Client: The target is a TetR/AcrR family transcriptional regulator from Aquificaceae: MVMRTRDLILDEALKLFSEKGIKETTVRDIAKAVGITEGAIYRHFDSKDQIVYELFERYSSQLYELIEKALKKAKGREEQFKGVVMAFLDFAFKKPDAFRYMNIFHYLRGREVRKFKHIPFLLLKDLITGMHAEGVLKTEPEYALAVLTGTLERVFLYKNMGIIKGRKSEVKEKTAELLWKSLVECS

The starting minibinder is: MFPYDDPAIQRAIRAFFRALRRFRRDRRRGRDTRRSRRRLIRLQIFLQANGVGFPLYYVARYA

In silico complex, binder last:
């Protein structure tokens, strides 16, 4: 293993938190999974909370950057919107433990989310708000945000359960198309 | 307004993971899982009724 011990601790903690819960995972559990002592964990991290926050920061920033890249590449609102949807689902499908962890964190520690520098939801909100200001949405931005975010979470869940079939690439494209048609007024 | 702050739901999520741990332990040890499974499903249904869908992922693996 050529990974640094600190990164290995974070990787194993992610697996444990996403599979059994944050409060339900102890530092001892993480140490055992890595194959080191609790004392060795504490040489890298002051607390379990530091591990919890660093994991959220890491993956929140990764998703934020993917969405930002999709926005920068796009020419116009349709390409922006579909690119963002597809970037979001690409992240969720490629890093399902991270996506589940972020959902758990959101529901358990939602008040703390605003303290992070890179918050993917703000990019979604800015996109929807801008589309609303241009008069292209069928409905109010808060309804559009609810439909967008709710659909992304449910598509991920149903794909993982085998209810939604098909290749991940096809699911991303179909979801982006359906959301665009549902939320955007066509002239 | 993206921060989620519902203490009753937060308590239920924590209870869900505790119930999941108990169910997994009972199963590993070859114990009767009926009571622990029932509690797990009740919590999943409650959370889904309150807009929290992710618990279904864990429960569906034991259906």
């Amino acid at each position: 293993m050529v990974m640094r011990t600190r990164d290995l601790i974070l990787d194993e903690a992610l697996k444990l938190f996403s599979e059994k819960g944050i409060k339900e995972t102890t530092v001892r559990d993480i140490a055992k999974a890595v194959g080191i002592t609790e004392g060795a964990i504490y040489r890298h991290f002051d607390s379990k909370d530091q591990i919890v926050y660093e994991l959220f920061e890491r993956y929140s920033s990764q998703l934020y950057e993917l969405i930002e890249k999709a926005l920068k590449k796009a020419k116009g609102r349709e390409e922006q919107f579909k690119g963002v949807v597809m970037a979001f689902l690409d992240f969720a499908f490629k890093k399902p433990d991270a996506f589940r962890y972020m959902n758990i964190f959101h529901y358990l520690r939602g008040r703390e989310v605003r303290k992070f520098k890179h918050i993917p939801f703000l990019l979604l909100k800015d996109l929807i708000t801008g589309m609303h200001a241009e008069g292209v949405l069928k409905t109010e931005p808060e309804y559009a945000l609810a439909v967008l975010t709710g659909t992304l979470e449910r598509v991920f869940l149903y794909k993982n359960m085998g209810i939604i079939k098909g290749r991940k690439s096809e699911v991303k494209e179909k979801t982006a198309e359906l959301l665009w048609k549902s939320l955007v007024e066509c002239s | 307004m993206f921060p989620y702050d519902d203490p009753a739901i937060q308590r239920a999520i924590r209870a869900f993971f505790r119930a999941l741990r108990r169910f997994r332990r009972d199963r590993r040890r070859g114990r009767d899982t009926r009571r622990s499974r029932r509690r797990l499903i009740r919590l999943q249904i409650f959370l889904q009724a309150n807009g929290v869908g992710f618990p279904l992922y864990y429960v569906a693996r034991y259906a």

Consultant: All structures and outcomes here are computed predictions, not measurements.

Client: With that binder as the template, do Pro3→Asp and Arg18→Lys favour binding or disfavour it?

Consultant: They disfavour it, by prediction. In the template, loop residue Pro3 rests against target Arg114, and Arg18 in helix 1 grazes target Glu24. The mutant has no reliable placement, so its contacts are unknown.

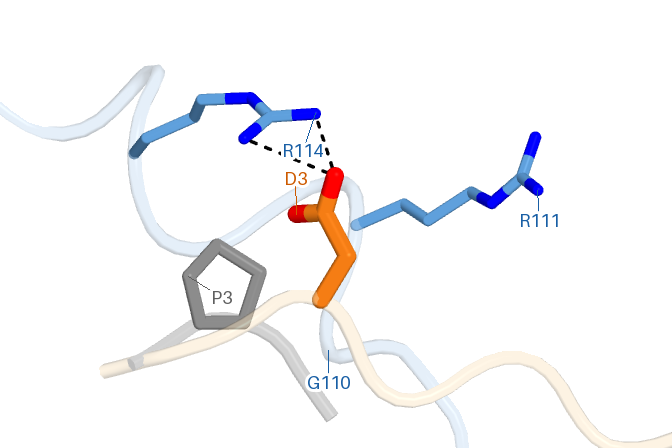
Pro3→Asp near target Gly110, Arg111 and Arg114, with the old side chain gray, the new one orange and target residues blue. In every panel, a dashed line is a polar contact in that particular model; the text follows the consensus of the predictions, so the two can differ.

Client: What would you expect from Arg18→Lys alone?

Consultant: Weaker binding, likely. The charge is preserved, yet the binder's placement becomes uncertain. Arginine's faint contact with target Glu24 hardly explains that.

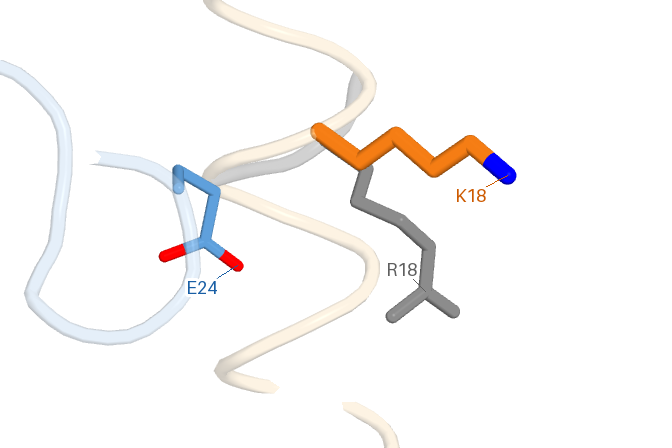
Arg18→Lys near target Glu24.

Client: Assess whether Phe2→Leu, Arg18→Lys and Gln48→Asp damage binding.

Consultant: They do; predicted binding suffers badly. The template's Phe2 lies against target Phe121, while Gln48 in helix 2 has no steady partner. No dependable complex emerges to apportion blame.

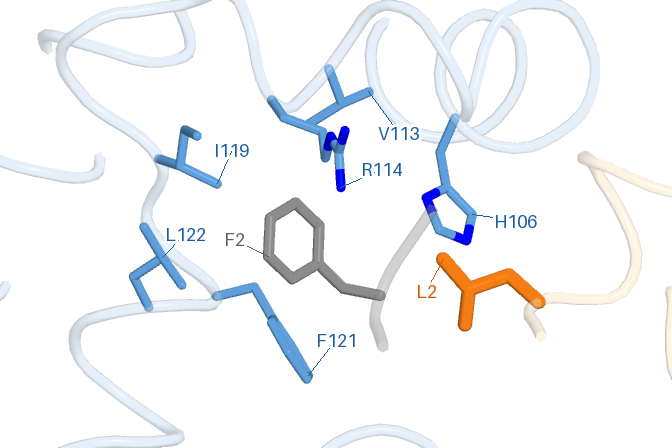
Phe2→Leu laid onto the template's pose, near target Val113, Arg114, Phe121 and Leu122.

Client: Does a mutant with Pro3→Asp, Arg18→Lys and Gln44→Ala bind more tightly or more loosely?

Consultant: More tightly, as modelled, and it becomes the template. Asp3 forms a salt bridge with target Arg114 and a backbone hydrogen bond with target Gly110. Binder Gln48 gains a hydrogen bond to target Arg154, while binder Arg24 loses one to the target's Glu19 backbone. Only Gln44→Ala separates this from the first mutant, so it makes the difference here. Neither residue at 44 steadily touches the target, suggesting an indirect effect, perhaps alanine stabilising helix 2.

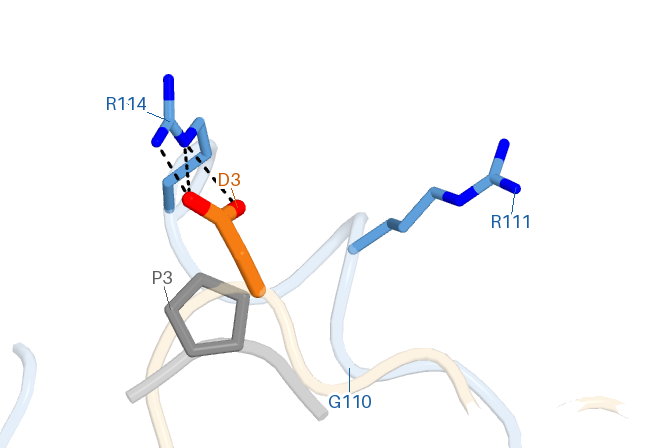
Pro3→Asp with target Gly110, Arg111 and Arg114.

Client: Do Asp3→Gln and Val52→Ile favour binding or disfavour it?

Consultant: They are predicted to disfavour it. Gln3 still touches target Gly110 and Arg114, but without the hydrogen bond or salt bridge, and binder Tyr4 loses its hold on target His106 and Arg111. Binder Arg21 also nears the like-charged target Lys20. Ile52 meets target Tyr107 as valine does, so the lost charge is the likelier cause, though it isn't isolated.

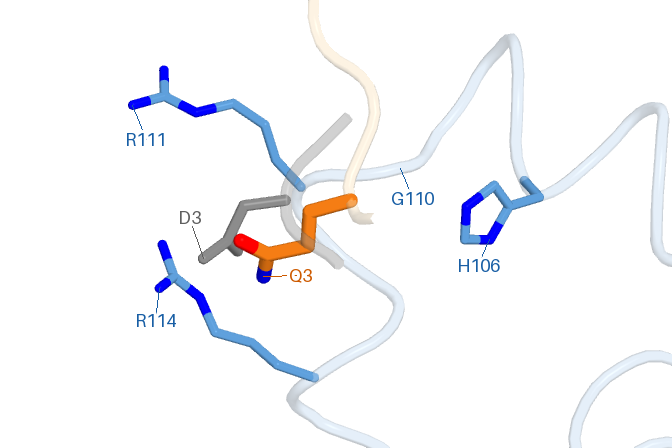
Asp3→Gln near target His106, Gly110, Arg111 and Arg114.

Client: What would you expect from Phe2→His?

Consultant: Expect weaker binding. The template's Phe2 nestles against target Arg114, Ile119 and Leu122. Histidine only brushes target His106 and Phe121, and binder Tyr4 loses contact with His106. The polar ring probably suits this greasy patch poorly.

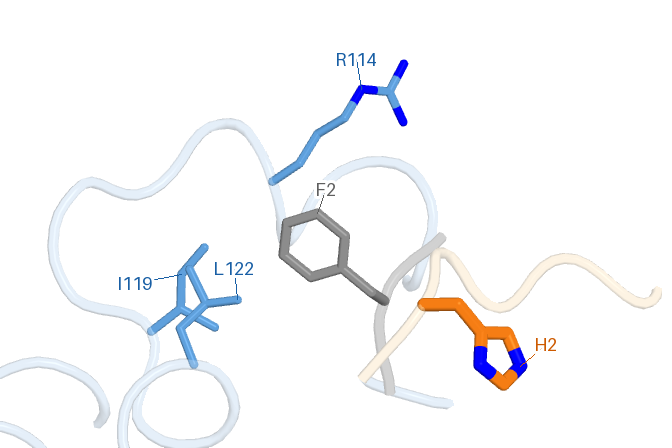
Phe2→His near target Arg114, Ile119 and Leu122.

Client: Assess whether Arg14→Asp damages binding.

Consultant: It doesn't; predicted binding improves, and this becomes the template. Arg14 in helix 1 leans on target Leu108, whereas Asp14 forms a salt bridge with target Lys23. Binder Arg21 also pairs with target Glu24, which binder Phe17 stops touching. Reversing the charge plausibly matches this arginine-rich helix better to the nearby lysine.

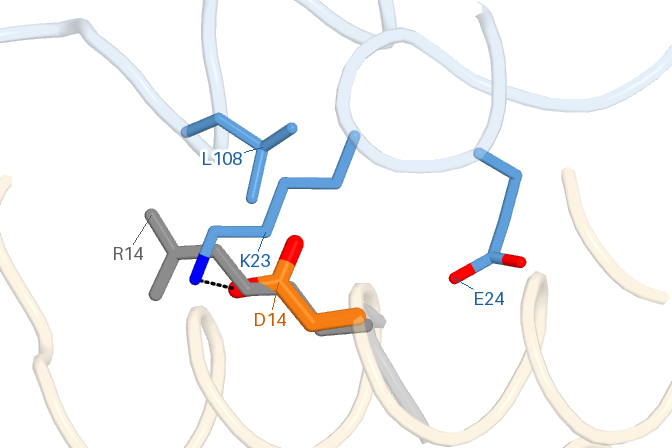
Arg14→Asp near target Lys23, Glu24 and Leu108.

Client: Does Phe2→Leu alone make binding tighter or looser?

Consultant: Tighter, by prediction, so it joins the template. Phenylalanine here contacts target Ile119 and Phe121; leucine reaches Val113, Arg114, Phe121 and Leu122. A branched hydrophobic side chain seems to fit better than either ring. The earlier setback involving Leu2 therefore probably reflects its accompanying substitutions or template.

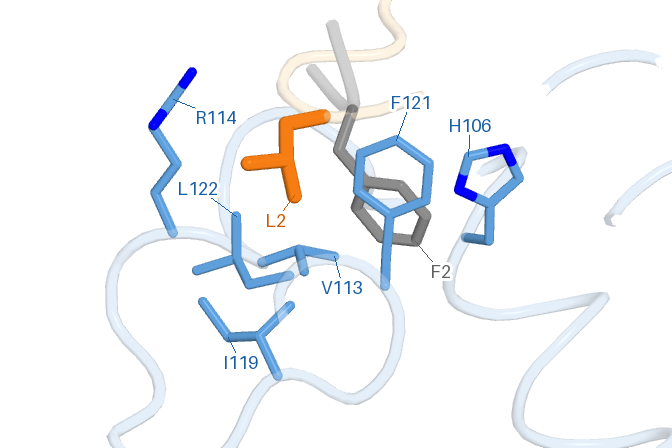
Phe2→Leu among target Val113, Arg114, Ile119, Phe121 and Leu122.

Client: Do Asp5→Glu, Ile13→His and Tyr58→His favour binding or disfavour it?

Consultant: They strongly disfavour it in the prediction, leaving no trustworthy arrangement. In the template, Asp5 pairs with target Arg111, Ile13 sits against target Tyr107 and Leu108, and Tyr58 hydrogen-bonds to the target's Ser18 backbone while touching Glu19 and Arg100. Changing reach or polarity at any of these could be responsible.

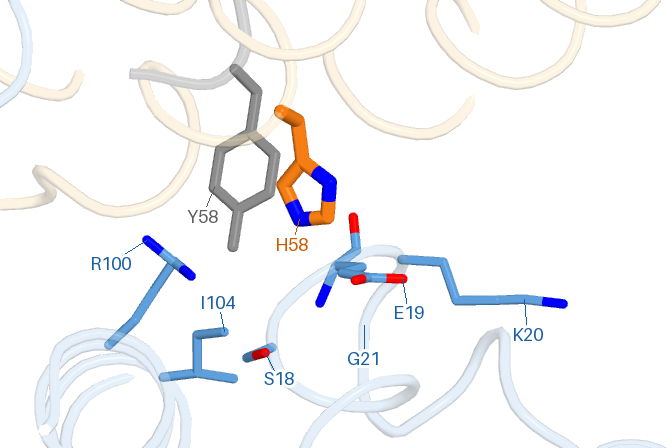
Tyr58→His near target Ser18, Glu19 and Arg100.

Client: What would you expect from Ile13→Val?

Consultant: Expect weaker binding. Valine, one carbon smaller, keeps target Leu108 but no longer reaches Tyr107. Binder Arg21 also loses its bridge to target Glu24. New contacts, from binder Gln10 to the Leu108 backbone and binder Phe17 to Glu24, apparently don't compensate for the poorer hydrophobic fit.

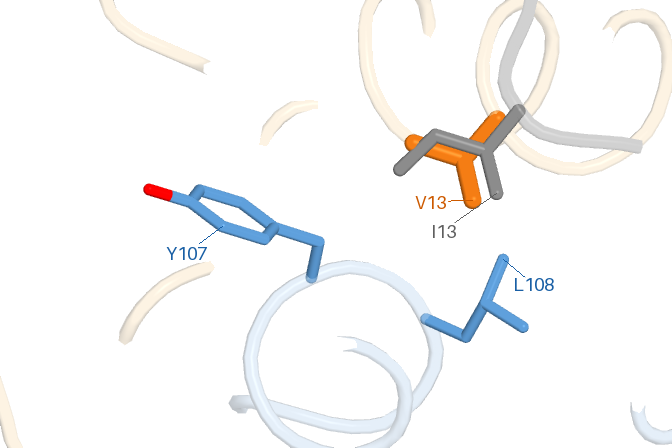
Ile13→Val beside target Tyr107 and Leu108.

Client: Assess whether Gln48→Asp and Ala49→Leu damage binding.

Consultant: They do; computed binding suffers greatly, with no convincing docking. The template's Gln48 hydrogen-bonds to target Arg154, and Ala49 has no steady target contact. Leucine's bulk might disturb helix 2's surroundings, but this pair doesn't separate the effects.

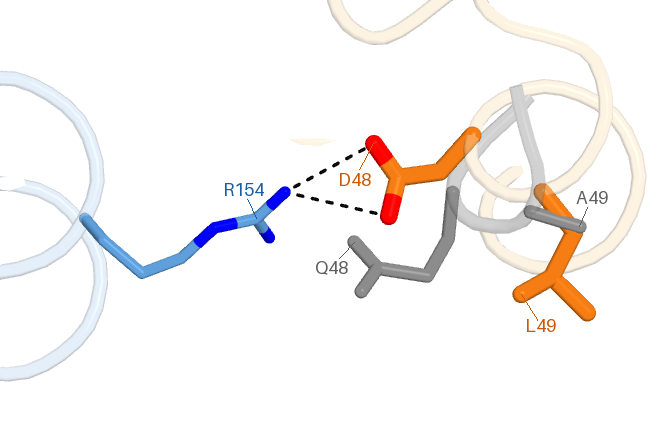
Gln48→Asp and Ala49→Leu with target Arg154.

Client: Does a mutant with Ile45→Glu and Gln48→Asp bind more tightly or more loosely?

Consultant: More tightly, as modelled, and both enter the template. Asp48 turns the hydrogen bond with target Arg154 into a salt bridge; position 45 has no lasting target contact before or after. The charge pairing is a plausible reason, but Asp48 also appears in two much poorer mutants, so context matters and Glu45 may contribute.

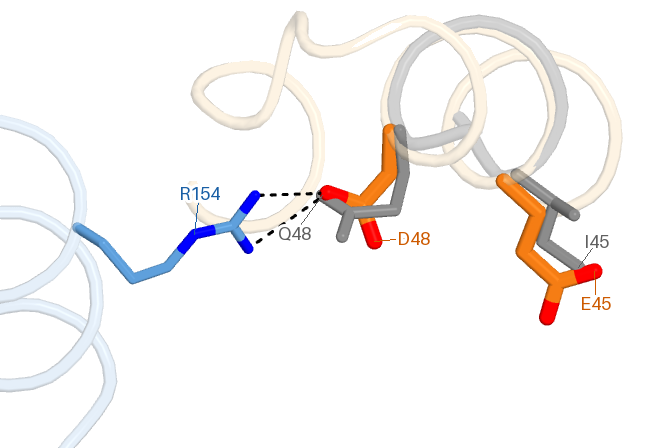
Gln48→Asp and Ile45→Glu with target Arg154.

Client: Do Val52→His and Ala60→Met favour binding or disfavour it?

Consultant: They heavily disfavour predicted binding, and the mutant cannot be placed reliably. The template's loop residue Val52 touches target Tyr107, and Ala60 in helix 3 touches target Met161. Added polarity at the first or crowding at either could explain it.

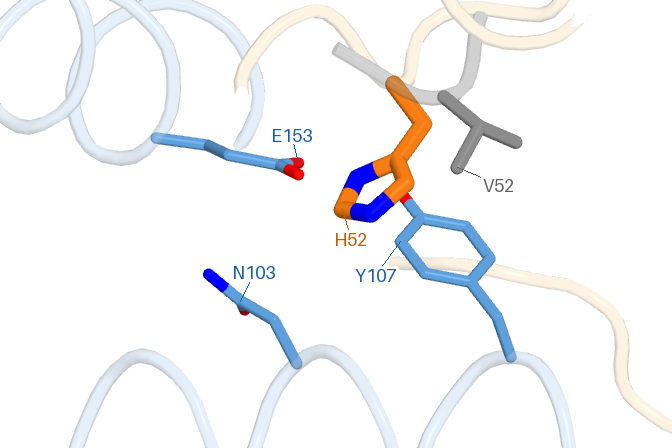
Val52→His laid onto the template's pose, near target Asn103, Tyr107 and Glu153.

Client: What would you expect from Ile13→Phe, Asp14→Glu and Phe17→Asn?

Consultant: Expect much weaker binding, in a different orientation. Phe13 meets target Arg6 and Glu54 instead of Tyr107 and Leu108, and Glu14 lacks the bridge to target Lys23. Where Phe17 covers target Lys20, Gly21 and Ile104, Asn17 hydrogen-bonds to target Gln50 and the His44 backbone. Helix 1 apparently no longer matches its original site.

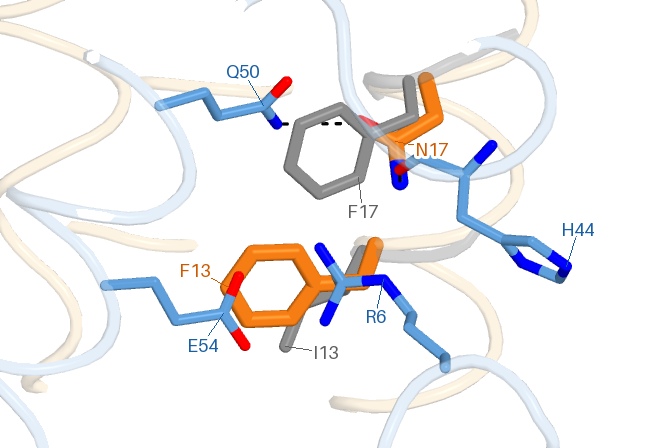
Phe17→Asn and Ile13→Phe near target Arg6, His44, Gln50 and Glu54, with the old binder laid onto the new pose.

Client: Assess whether Asp5→Ser and Tyr57→Phe damage binding.

Consultant: They do; predicted binding falls sharply. Ser5 only skims target Arg111, losing the salt bridge, although binder Gln10 gains a hydrogen bond to the target's Leu108 backbone. Phe57 keeps tyrosine's contacts with target Arg100 and Asn160. That points towards position 5, without excluding a role for tyrosine's hydroxyl.

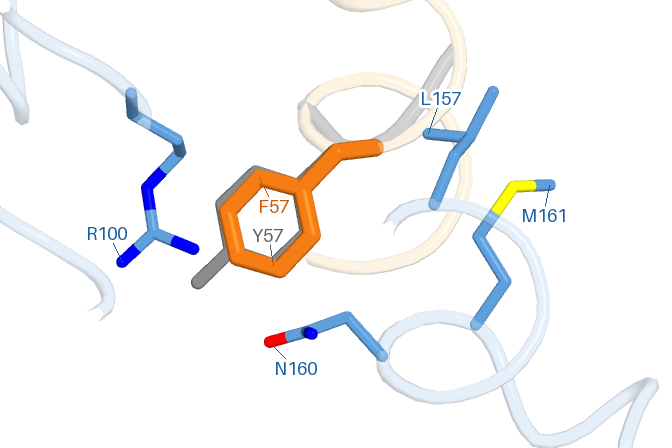
Tyr57→Phe near target Arg100, Leu157, Asn160 and Met161.

Client: Does the Tyr57→His mutant bind more tightly or more loosely?

Consultant: More loosely, by prediction. Histidine retains target Arg100 but loses Asn160, perhaps because its ring is smaller. Binder Arg24 also loses a salt bridge with target Glu19, while binder Asp3 and Leu56 gain contacts with target Gly110 and Leu157, respectively.

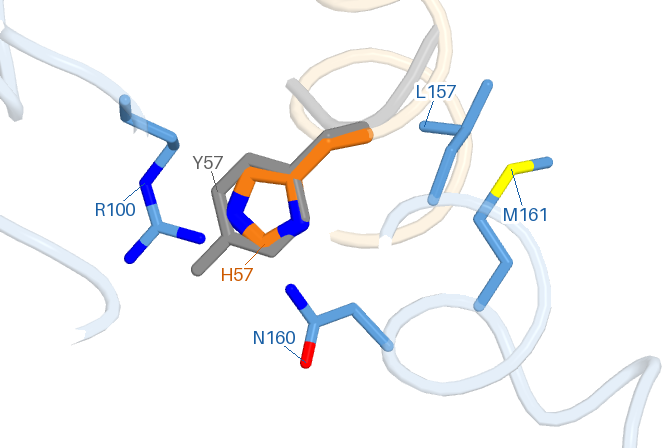
Tyr57→His near target Arg100, Leu157, Asn160 and Met161.

Client: Do Phe17→His and Val52→Ile favour binding or disfavour it?

Consultant: They strongly disfavour computed binding, yielding no credible complex. Histidine may be too polar to replace Phe17 against target Lys20, Gly21 and Ile104. However, both mutants carrying Ile52 fare poorly, so extra bulk beside target Tyr107 may matter too.

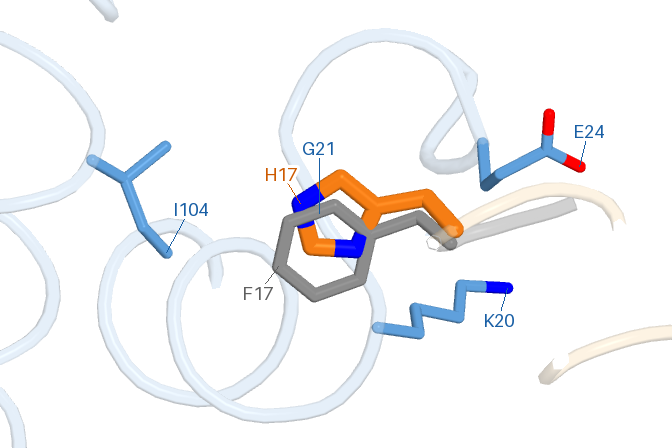
Phe17→His laid onto the template's pose, near target Lys20, Gly21, Glu24 and Ile104.

Client: Which design is best overall?

Consultant: The template carrying Phe2→Leu, Pro3→Asp, Arg14→Asp, Arg18→Lys, Gln44→Ala, Ile45→Glu and Gln48→Asp. It has a confidently modelled interface and far better predicted binding than the start: MLDYDDPAIQRAIDAFFKALRRFRRDRRRGRDTRRSRRRLIRLAEFLDANGVGFPLYYVARYA

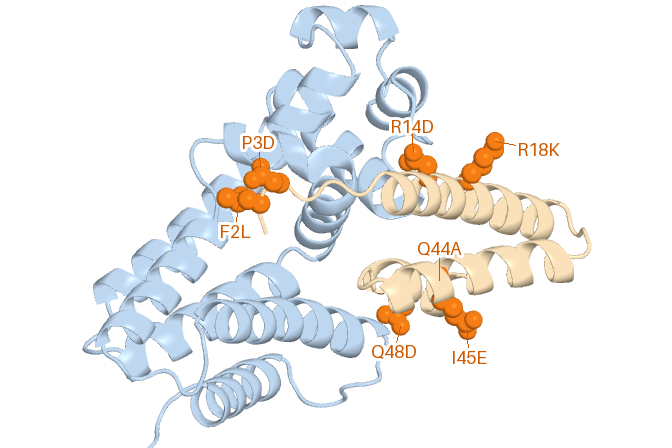
The final complex, with the target pale blue, the binder pale orange and side chains differing from the start as orange spheres.

Client: What does this target want from a binder?

Consultant: The predictions favour closely fitted hydrophobic side chains: Leu2 at the target's Phe121 patch, Ile13 across target Tyr107 and Leu108, and Phe17 against target Ile104. Binder Tyr4, Val52 and Phe54 also gather around Tyr107, while binder Tyr57 and Tyr58 reach target Asn160 and Ser18.

They also favour complementary charges, with binder aspartates at 3, 5, 14 and 48 facing target Arg114, Arg111, Lys23 and Arg154, and binder Arg21 and Arg24 facing target Glu24 and Glu19. Binder Ala44 appears to help indirectly.

They argue against histidine at binder positions 2 or 57 and against shortening Ile13. Less certainly, because those substitutions come in combinations, they discourage neutralising Asp3 or Asp5, making positions 13, 17 or 52 polar, and enlarging Ala49 or Ala60.